# Paired edits in a minibinder against a sigma-70 family sigma factor

The target is a sigma-70 family RNA polymerase sigma factor from Chitinophagaceae, or possibly one domain of it. Its site combines a loop, an adjacent helix and nearby strands, with hydrophobic side chains lying among lysines and arginines.

Target sequence: MIHQYERLLTTYAYNILGSYEDARDVVQDAYLNFMQRGNTAVEDTKAYLVRSVINLSINKKNKQKREKSLYPGEWLPEPIATEKADSAVNRKEILSYTLLVLLEQLNAKQRAVFILKEAFAYDHAEIASVLGITEEHSRKLLSRAKEQLKLFDAERIKPKNNTAYVDKYLAVIQHADMQQLEKMLHDEIVVISDGGGKAVAFRKPVAGRKSVVKLLLGVFKKFYAENTVLKKTTINHEPALCYYENGKLVNCQIFSLRKEGLHHVYFIRNPDKLKALEKNLSRSVTL

Starting binder sequence: MTDEERRAAARRFGGSPSYRRMMRRFRETPPGEEDGLLDLLDDLTQDEYIEVATFLFALSERRRR

Predicted complex (target, then binder):
């Protein structure tokens, strides 16, 4: 039954695209293309569908990157809850949120090579076969991808799920303790927010300990101090806080931690991404 | 930051009284003494608040040079 691969195929597509909704569309297209083959025999259906999804995802990612120059503000990957639920994706193979954000710097082919090698343990011969390139080209793409991502140590990109850190963060932010919050921040701290894209006059990440302290406290004071339920969770293997108003998810903060402190905070404010995440979290909250 | 970005901010937020008050206070406040300016903002969505805050931080950094 070809639908038995849907979770696996969605995982490949999601890692390449950074969008669960687009991943589902690509998987559907791969199935439709496969079914339109008629009586043509396929010796290895799984391998055919995986190759099809990888190449369709690369093509769609290329189109998305050309169109992203028109996206107002920062575009962030669509988050997936990874805490404990059954999922439409293979949780072990889903990349950390930090890594998905970093991969946005790559072109689609570099991104695909990196994912196949590092997340799916492909060798270069297998990558070459899937993408229709030489093994030498595959090695060059991976080397350039690692250089562009500045991957000198896997520690930088490994998820760090630290519930004690999140508990301290909550206490500090609720008491408006500017000095303690500043001490929790890495000196390279950056906040990136994806609001779902209106044309904007000026949109850059917020950087620097003092600016980030003011932003985090100001947002909490203005929007979350009253009538908001906060829930801790795990998103793409990273610690996260979900903010609910009247039962509706209105913000998701994803924390990228290092030894020296909080290195990035990602605000997921895009209504479509929040709606999809809320649906995902409801399935995760089970019995 | 370009003159186009400054003009676009004025077009987008110039109709907000709290934005106008914040910007007036910013211009009257010496560099490095800008605490509390974000507290003046109201009538903004969270995404608008973040955008204005980001713009203010960029302006502050620039005039300290």
């Amino acid at each position: 039954m070809i639908h038995q691969y849907e979770r696996l195929l969605t995982t490949y597509a999601y890692n390449i695209l950074g969008s669960y909704e687009d991943a589902r569309d690509v998987v559907q297209d791969a199935y439709l293309n496969f079914m339109q083959r008629g009586n043509t025999a396929v010796e290895d259906t799984k391998a055919y569908l995986v190759r099809s999804v990888i190449n369709l995802s690369i093509n769609k990612k290329n189109k998305q990157k050309r169109e992203k120059s028109l996206y107002p503000g920062e575009w962030l990957p669509e988050p997936i809850a990874t805490e404990k639920a059954d999922s439409a994706v293979n949780r072990k193979e889903i990349l950390s949120y930090t890594l998905l954000v970093l991969l946005e710097q790559l072109n689609a082919k570099q991104r695909a090579v990196f994912i196949l090698k590092e997340a799916f343990a492909y060798d270069h011969a297998e990558i070459a076969s899937v993408l229709g390139i030489t093994e030498e080209h595959s090695r060059k793409l991976l080397s350039r991808a690692k250089e562009q991502l500045k991957l000198f140590d896997a520690e930088r990109i490994k998820p760090k799920n630290n519930t004690a850190y999140v508990d301290k963060y909550l206490a500090v932010i609720q008491h408006a303790d500017m000095q303690q919050l500043e001490k929790m921040l890495h000196d390279e701290i950056v906040v990136i927010s994806d609001g779902g894209g209106k044309a904007v006059a000026f949109r850059k990440p917020v950087a620097g300990r003092k600016s980030v302290v003011k932003l985090l406290l100001g947002v909490f004071k203005k929007f979350y101090a009253e009538n908001t339920v906060l829930k801790k969770t795990t998103i793409n293997h990273e610690p996260a806080l979900c903010y609910y108003e009247n039962g509706k998810l209105v913000n998701c903060q994803i924390f990228s931690l290092r030894k020296e402190g909080l290195h990035h905070v990602y605000f997921i404010r895009n209504p479509d991404k929040l709606k999809a995440l809320e649906k995902n979290l409801s399935r995760s909250v089970t019995l | 930051m370009t003159d186009e970005e400054r003009r676009a901010a004025a077009r987008r937020f110039g109709g907000s009284p709290s934005y106008r008050r914040m910007m007036r206070r910013f211009r009257e406040t010496p560099p490095g003494e800008e605490d509390g300016l974000l507290d003046l903002l109201d009538d903004l969505t969270q995404d608008e608040y973040i955008e204005v805050a980001t713009f203010l931080f960029a302006l502050s950094e620039r005039r300290r040079r």

The binder has 65 residues, so all higher residue numbers belong to the target. Binder helix 1 meets the target loop at A199, A201 and F202, a binder loop runs past K214, K221 and K222, and helix 3 spans the site. All structures and binding effects described here are computed, not measured. Each mutant is compared with the current lead, initially the starting binder.

## D47Q/E51V

D47Q/E51V falls far behind the current lead in the prediction. In helix 3 of the lead, D47 forms a salt bridge with target R269, while E51 rests against V200 and hydrogen-bonds to the A201 backbone. The mutant cannot be placed reliably, perhaps because glutamine lacks the charge and a valine side chain cannot hydrogen-bond.

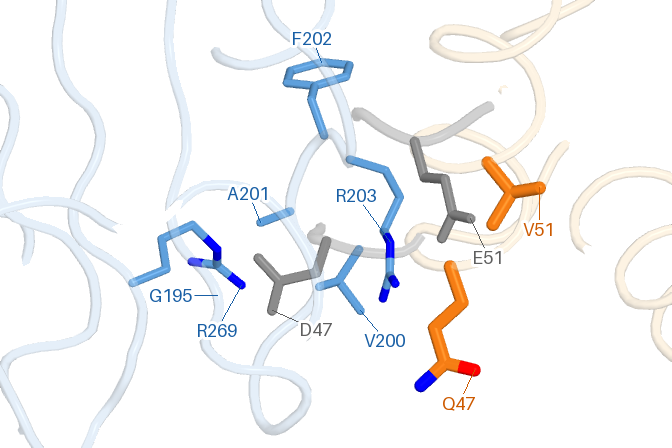
D47Q and E51V near target V200, A201 and R269, with old side chains gray, new ones orange and target residues blue. Each close-up shows one of several predicted models, with close polar atoms joined by dashes; the text goes by what most predictions agree on, which may be fewer bonds.

## R12K/L38Y

R12K/L38Y is expected to reduce affinity sharply. R12 in helix 1 originally hydrogen-bonds to the target A199 backbone, and loop residue L38 only grazes K214 and K222. The shorter lysine may miss that bond, or tyrosine may crowd the loop, but the mutant's binding geometry is uncertain.

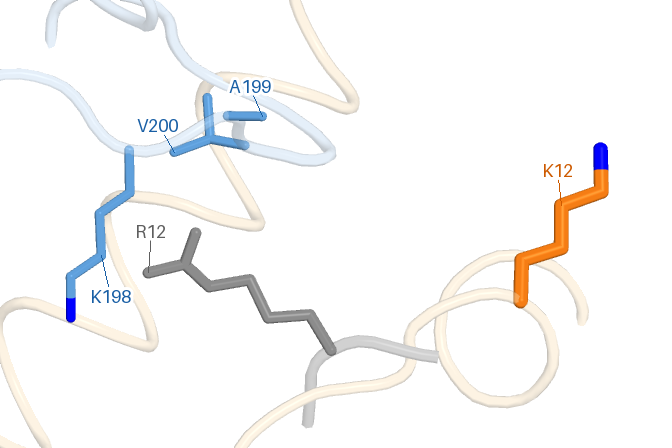
R12K superimposed on the lead's pose, beside target K198, A199 and V200.

## D35Q/F55V

The predicted effect of D35Q/F55V is strongly negative. The lead pairs loop residue D35 with target K214 and sets F55 of helix 3 against F202. No dependable complex emerges for the mutant, plausibly because it gives up both a salt bridge and an aromatic contact.

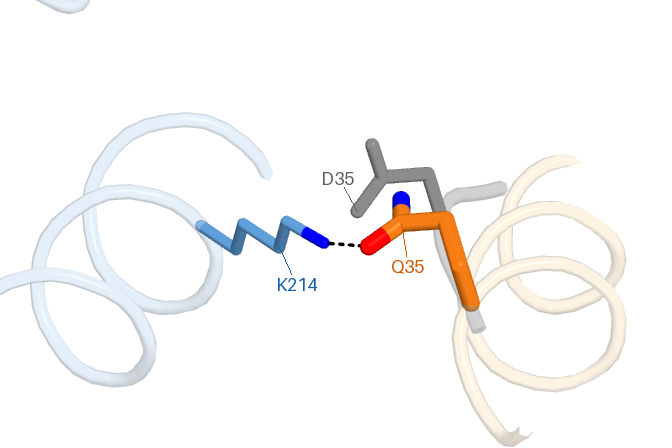
D35Q beside target K214.

## E5T/A10R

E5T/A10R underperforms by a wide margin in silico. Within helix 1 of the lead, E5 leans on target F202, whereas A10 has no lasting target contact. Threonine is shorter than glutamate and less suited to a helix, which may matter, although the mutant's own contacts are unresolved.

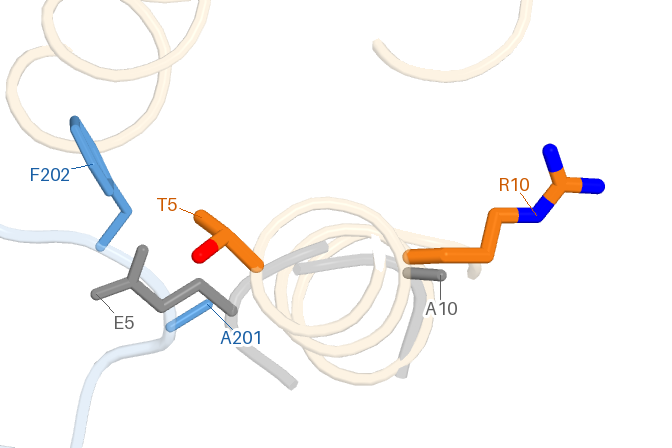
E5T and A10R overlaid on the lead's pose, with target A201 and F202.

## A9Y/Q46V

A9Y/Q46V comes out far behind in the prediction. A9 in helix 1 only brushes target A201, but Q46 in helix 3 nestles among V219, F223, Y224 and R269 and hydrogen-bonds to Y224 and N251. Valine cannot supply those bonds, and tyrosine may be too bulky at position 9. Either could explain why the mutant finds no well-defined placement.

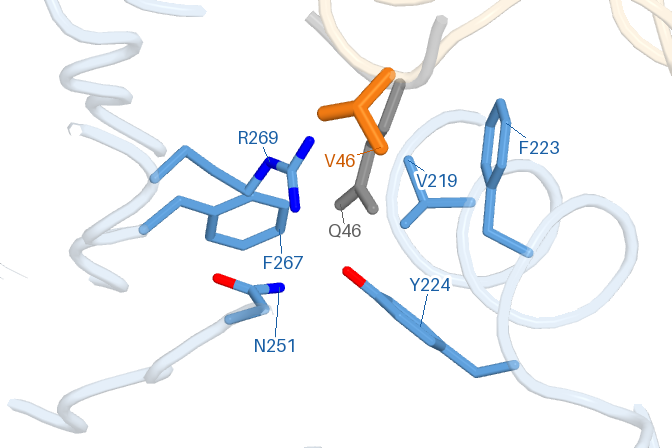
Q46V superimposed on the lead's pose, among target V219, F223, Y224, N251 and R269.

## E51F/F57N

A large reduction in affinity is expected from E51F/F57N. These helix 3 edits remove the glutamate that bonds to the target A201 backbone and the ring that lies against V206, S211 and K214. The new arrangement is uncertain, but exchanging polar and aromatic character probably mismatches one or both surfaces.

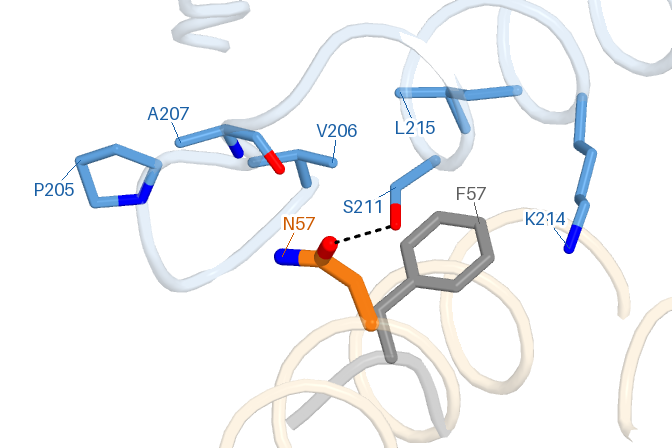
F57N near target V206, S211, K214 and L215.

## A9V/Q46E

A9V/Q46E greatly outperforms the starting binder in silico and becomes the current lead. V9 now sits against target A201, which alanine scarcely reached. E46 retains glutamine's contacts, including the hydrogen bonds to Y224 and N251, and adds a salt bridge with R269. Elsewhere, binder I50 loses contact with V219.

A slightly larger hydrophobic group and a complementary charge on a side chain of nearly unchanged shape are both plausible benefits, though their shares cannot be separated.

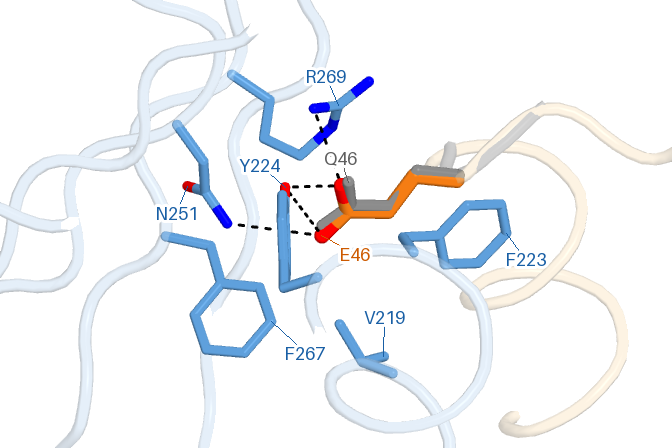
Q46E among target V219, F223, Y224, N251 and R269.

## R12F/P17R

R12F/P17R is expected to enhance affinity. In the current lead, R12 lies against target A201, and its replacement F12 covers both A199 and A201. Position 17, in helix 2, makes no sustained target contact as either proline or arginine. The ring may fit the target loop better, and replacing proline may affect helix 2, but neither edit is tested alone. Both are carried forward with A9V/Q46E.

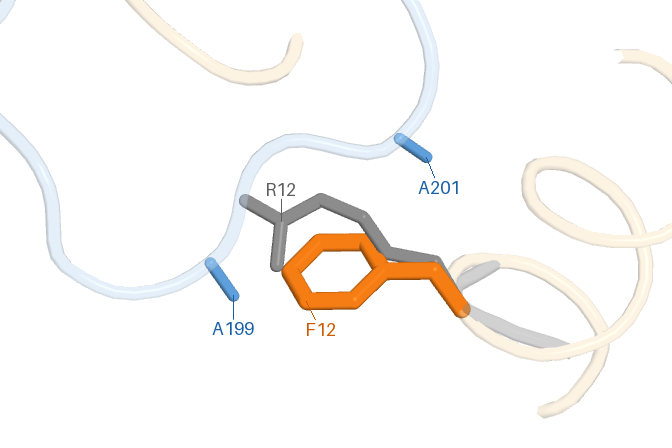
R12F beside target A199 and A201.

## L41M/Y49M

For L41M/Y49M, the predicted effect is large and negative. Loop residue L41 hydrogen-bonds to target K222 through its backbone, and Y49 in helix 3 lies across G218, V219, K222 and F223. Methionine could in principle keep the backbone bond, but its flexible chain may be a poor substitute for a broad ring. The mutant yields no trustworthy complex to check this against.

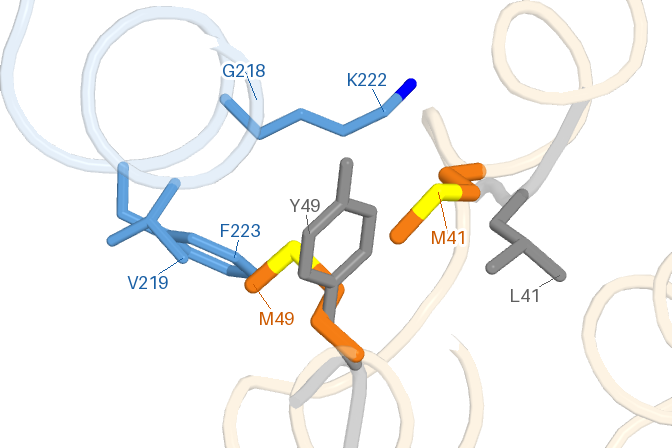
L41M and Y49M overlaid on the lead's pose, with target G218, V219, K222 and F223.

## I50W/F57E

In silico, I50W/F57E heavily underperforms the current lead. Before the edits, helix 3 presses I50 against target L215 and F267, and F57 against V206, S211 and K214. Afterwards the binder's position is unclear. Tryptophan may overfill the space at 50, while glutamate at 57 sacrifices nonpolar surface, a loss the nearby lysine may not offset.

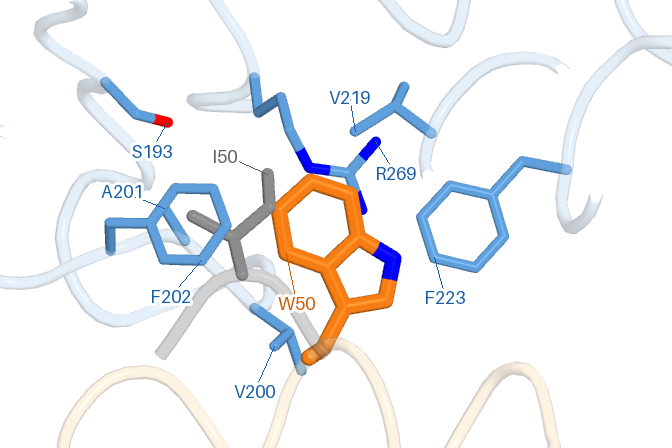
I50W with target S193, F202, V219, F223 and R269.

## E46R/E51R

E46R/E51R is expected to reduce affinity greatly. In the current lead, E46 pairs with target R269, while E51 forms a salt bridge with R203 and hydrogen-bonds to the A201 and F202 backbone. Reversing both charges would bring arginine up against arginine, a likely reason that no convincing binding mode appears.

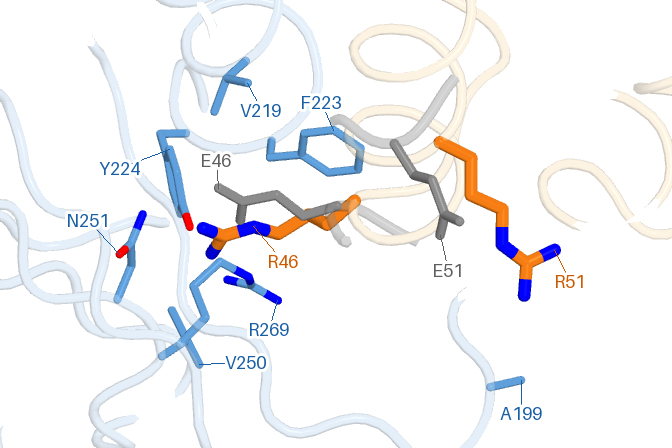
E46R and E51R superimposed on the lead's pose, near target A199, Y224, N251 and R269.

## F55L/A58I

The prediction puts F55L/A58I far behind the current lead. Both helix 3 positions keep contact with target F202, and I58 also reaches K204. Binder E4 and D35 gain packing against F202 and K214, respectively. However, M1 leaves F202, and A8 and V9 leave A201. The bulkier I58 or the reshaped side chain at 55 may therefore displace helix 1 from the target loop.

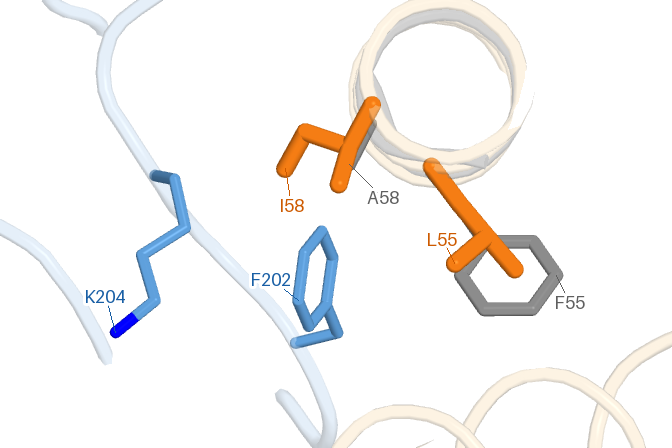
F55L and A58I beside target F202 and K204.

## E5T/E46A

E5T/E46A has a strongly negative predicted effect. In the current lead, E5 touches target F202 and forms a salt bridge with K204, while E46 bonds to Y224, N251 and R269. The short, neutral replacements probably cannot maintain these interactions, and the model settles on no reliable orientation.

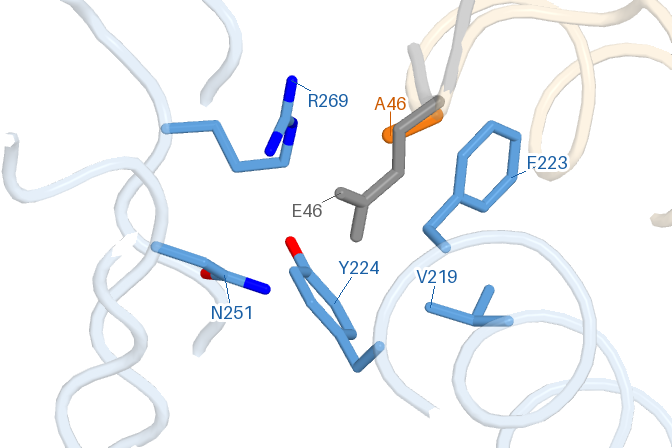
E46A overlaid on the lead's pose, among target V219, F223, Y224, N251 and R269.

## F12Y/F57W

F12Y/F57W underperforms severely in silico. Position 12 shifts from target A199 and A201 to V200. Position 57 keeps K214 but trades V206 and S211 for L215. Binder A8 and V9 also lose contact with A201, and E51 loses its hydrogen bond to that residue's backbone. This suggests that enlarging the rings, even with aromatic character preserved, can unsettle the wider interface.

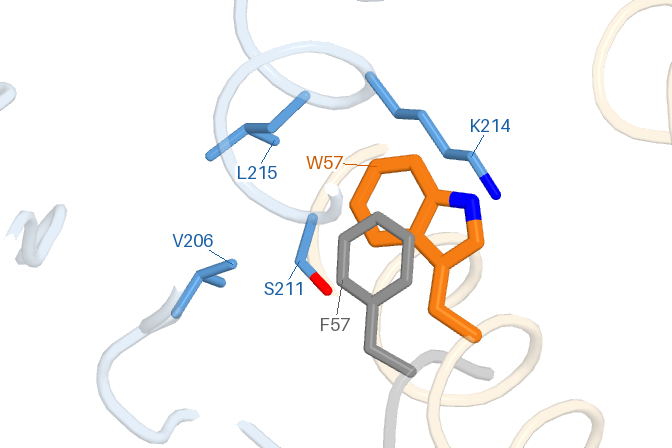
F57W with target V206, S211, K214 and L215.

## E46L/Y49F

E46L/Y49F comes out far behind in the prediction. L46 holds none of glutamate's contacts steadily, and F49 retains only target G218, losing V219, K222 and F223. Binder D39 also loses its salt bridge with K221, while A8 and I50 part from A201 and L215, respectively. Removing the polar groups may let helix 3 slip, although the lead's contacts show no specific role for the Y49 hydroxyl.

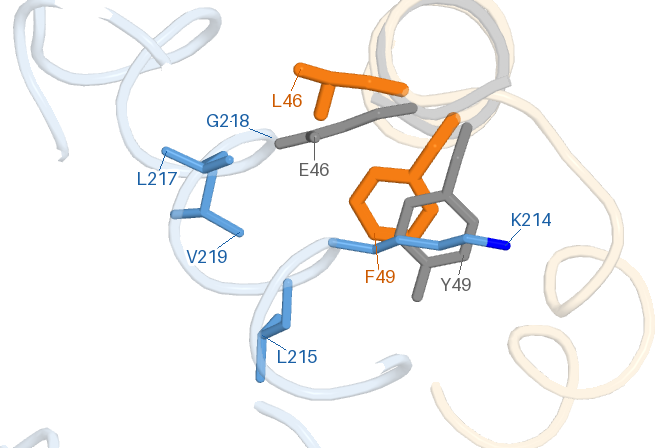
E46L and Y49F near target L215, G218 and V219, with the lead superimposed on the mutant's pose.

## The design carrying A9V/R12F/P17R/Q46E

The best design overall carries A9V/R12F/P17R/Q46E. It comes out far ahead of the starting binder in the prediction, and its interface is modelled with confidence.

Final binder sequence: MTDEERRAVARFFGGSRSYRRMMRRFRETPPGEEDGLLDLLDDLTEDEYIEVATFLFALSERRRR

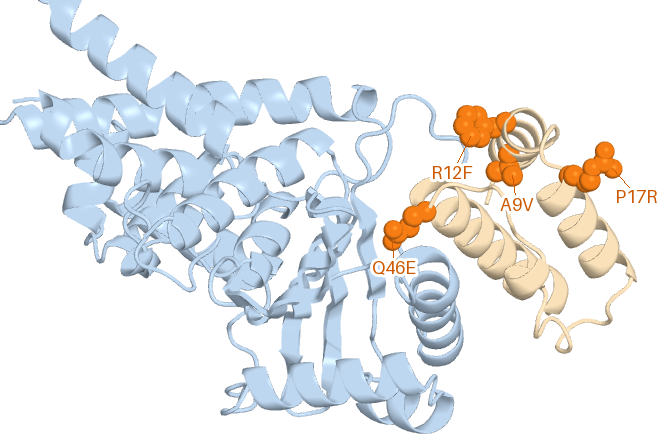
The final complex, with the target pale blue, the binder pale orange and the side chains changed by A9V/R12F/P17R/Q46E as orange spheres.

## What this target wants from a binder

Because the edits come in pairs, preferences at single positions are inferences. The predictions favor acidic binder residues facing the target's basic ones: E46 and D47 at R269, E51 at R203, E5 at K204, D35 at K214 and D39 at K221. At 46 and 51, glutamate also supplies hydrogen bonds, to Y224 and N251 and to the target loop backbone, respectively.

They also favor closely sized hydrophobic groups. On helix 3, Y49 and F57 lay rings against the target helix, I50 meets L215 and F267, and T54, F55 and the small A58 gather around F202. On helix 1, A8, V9 and F12 cover the loop around A201.

The predictions disfavor mutants that neutralize or reverse the interface acids, put a nonpolar residue at 46, remove the rings at 49, 55 or 57, or add bulk at 50, 57 or 58.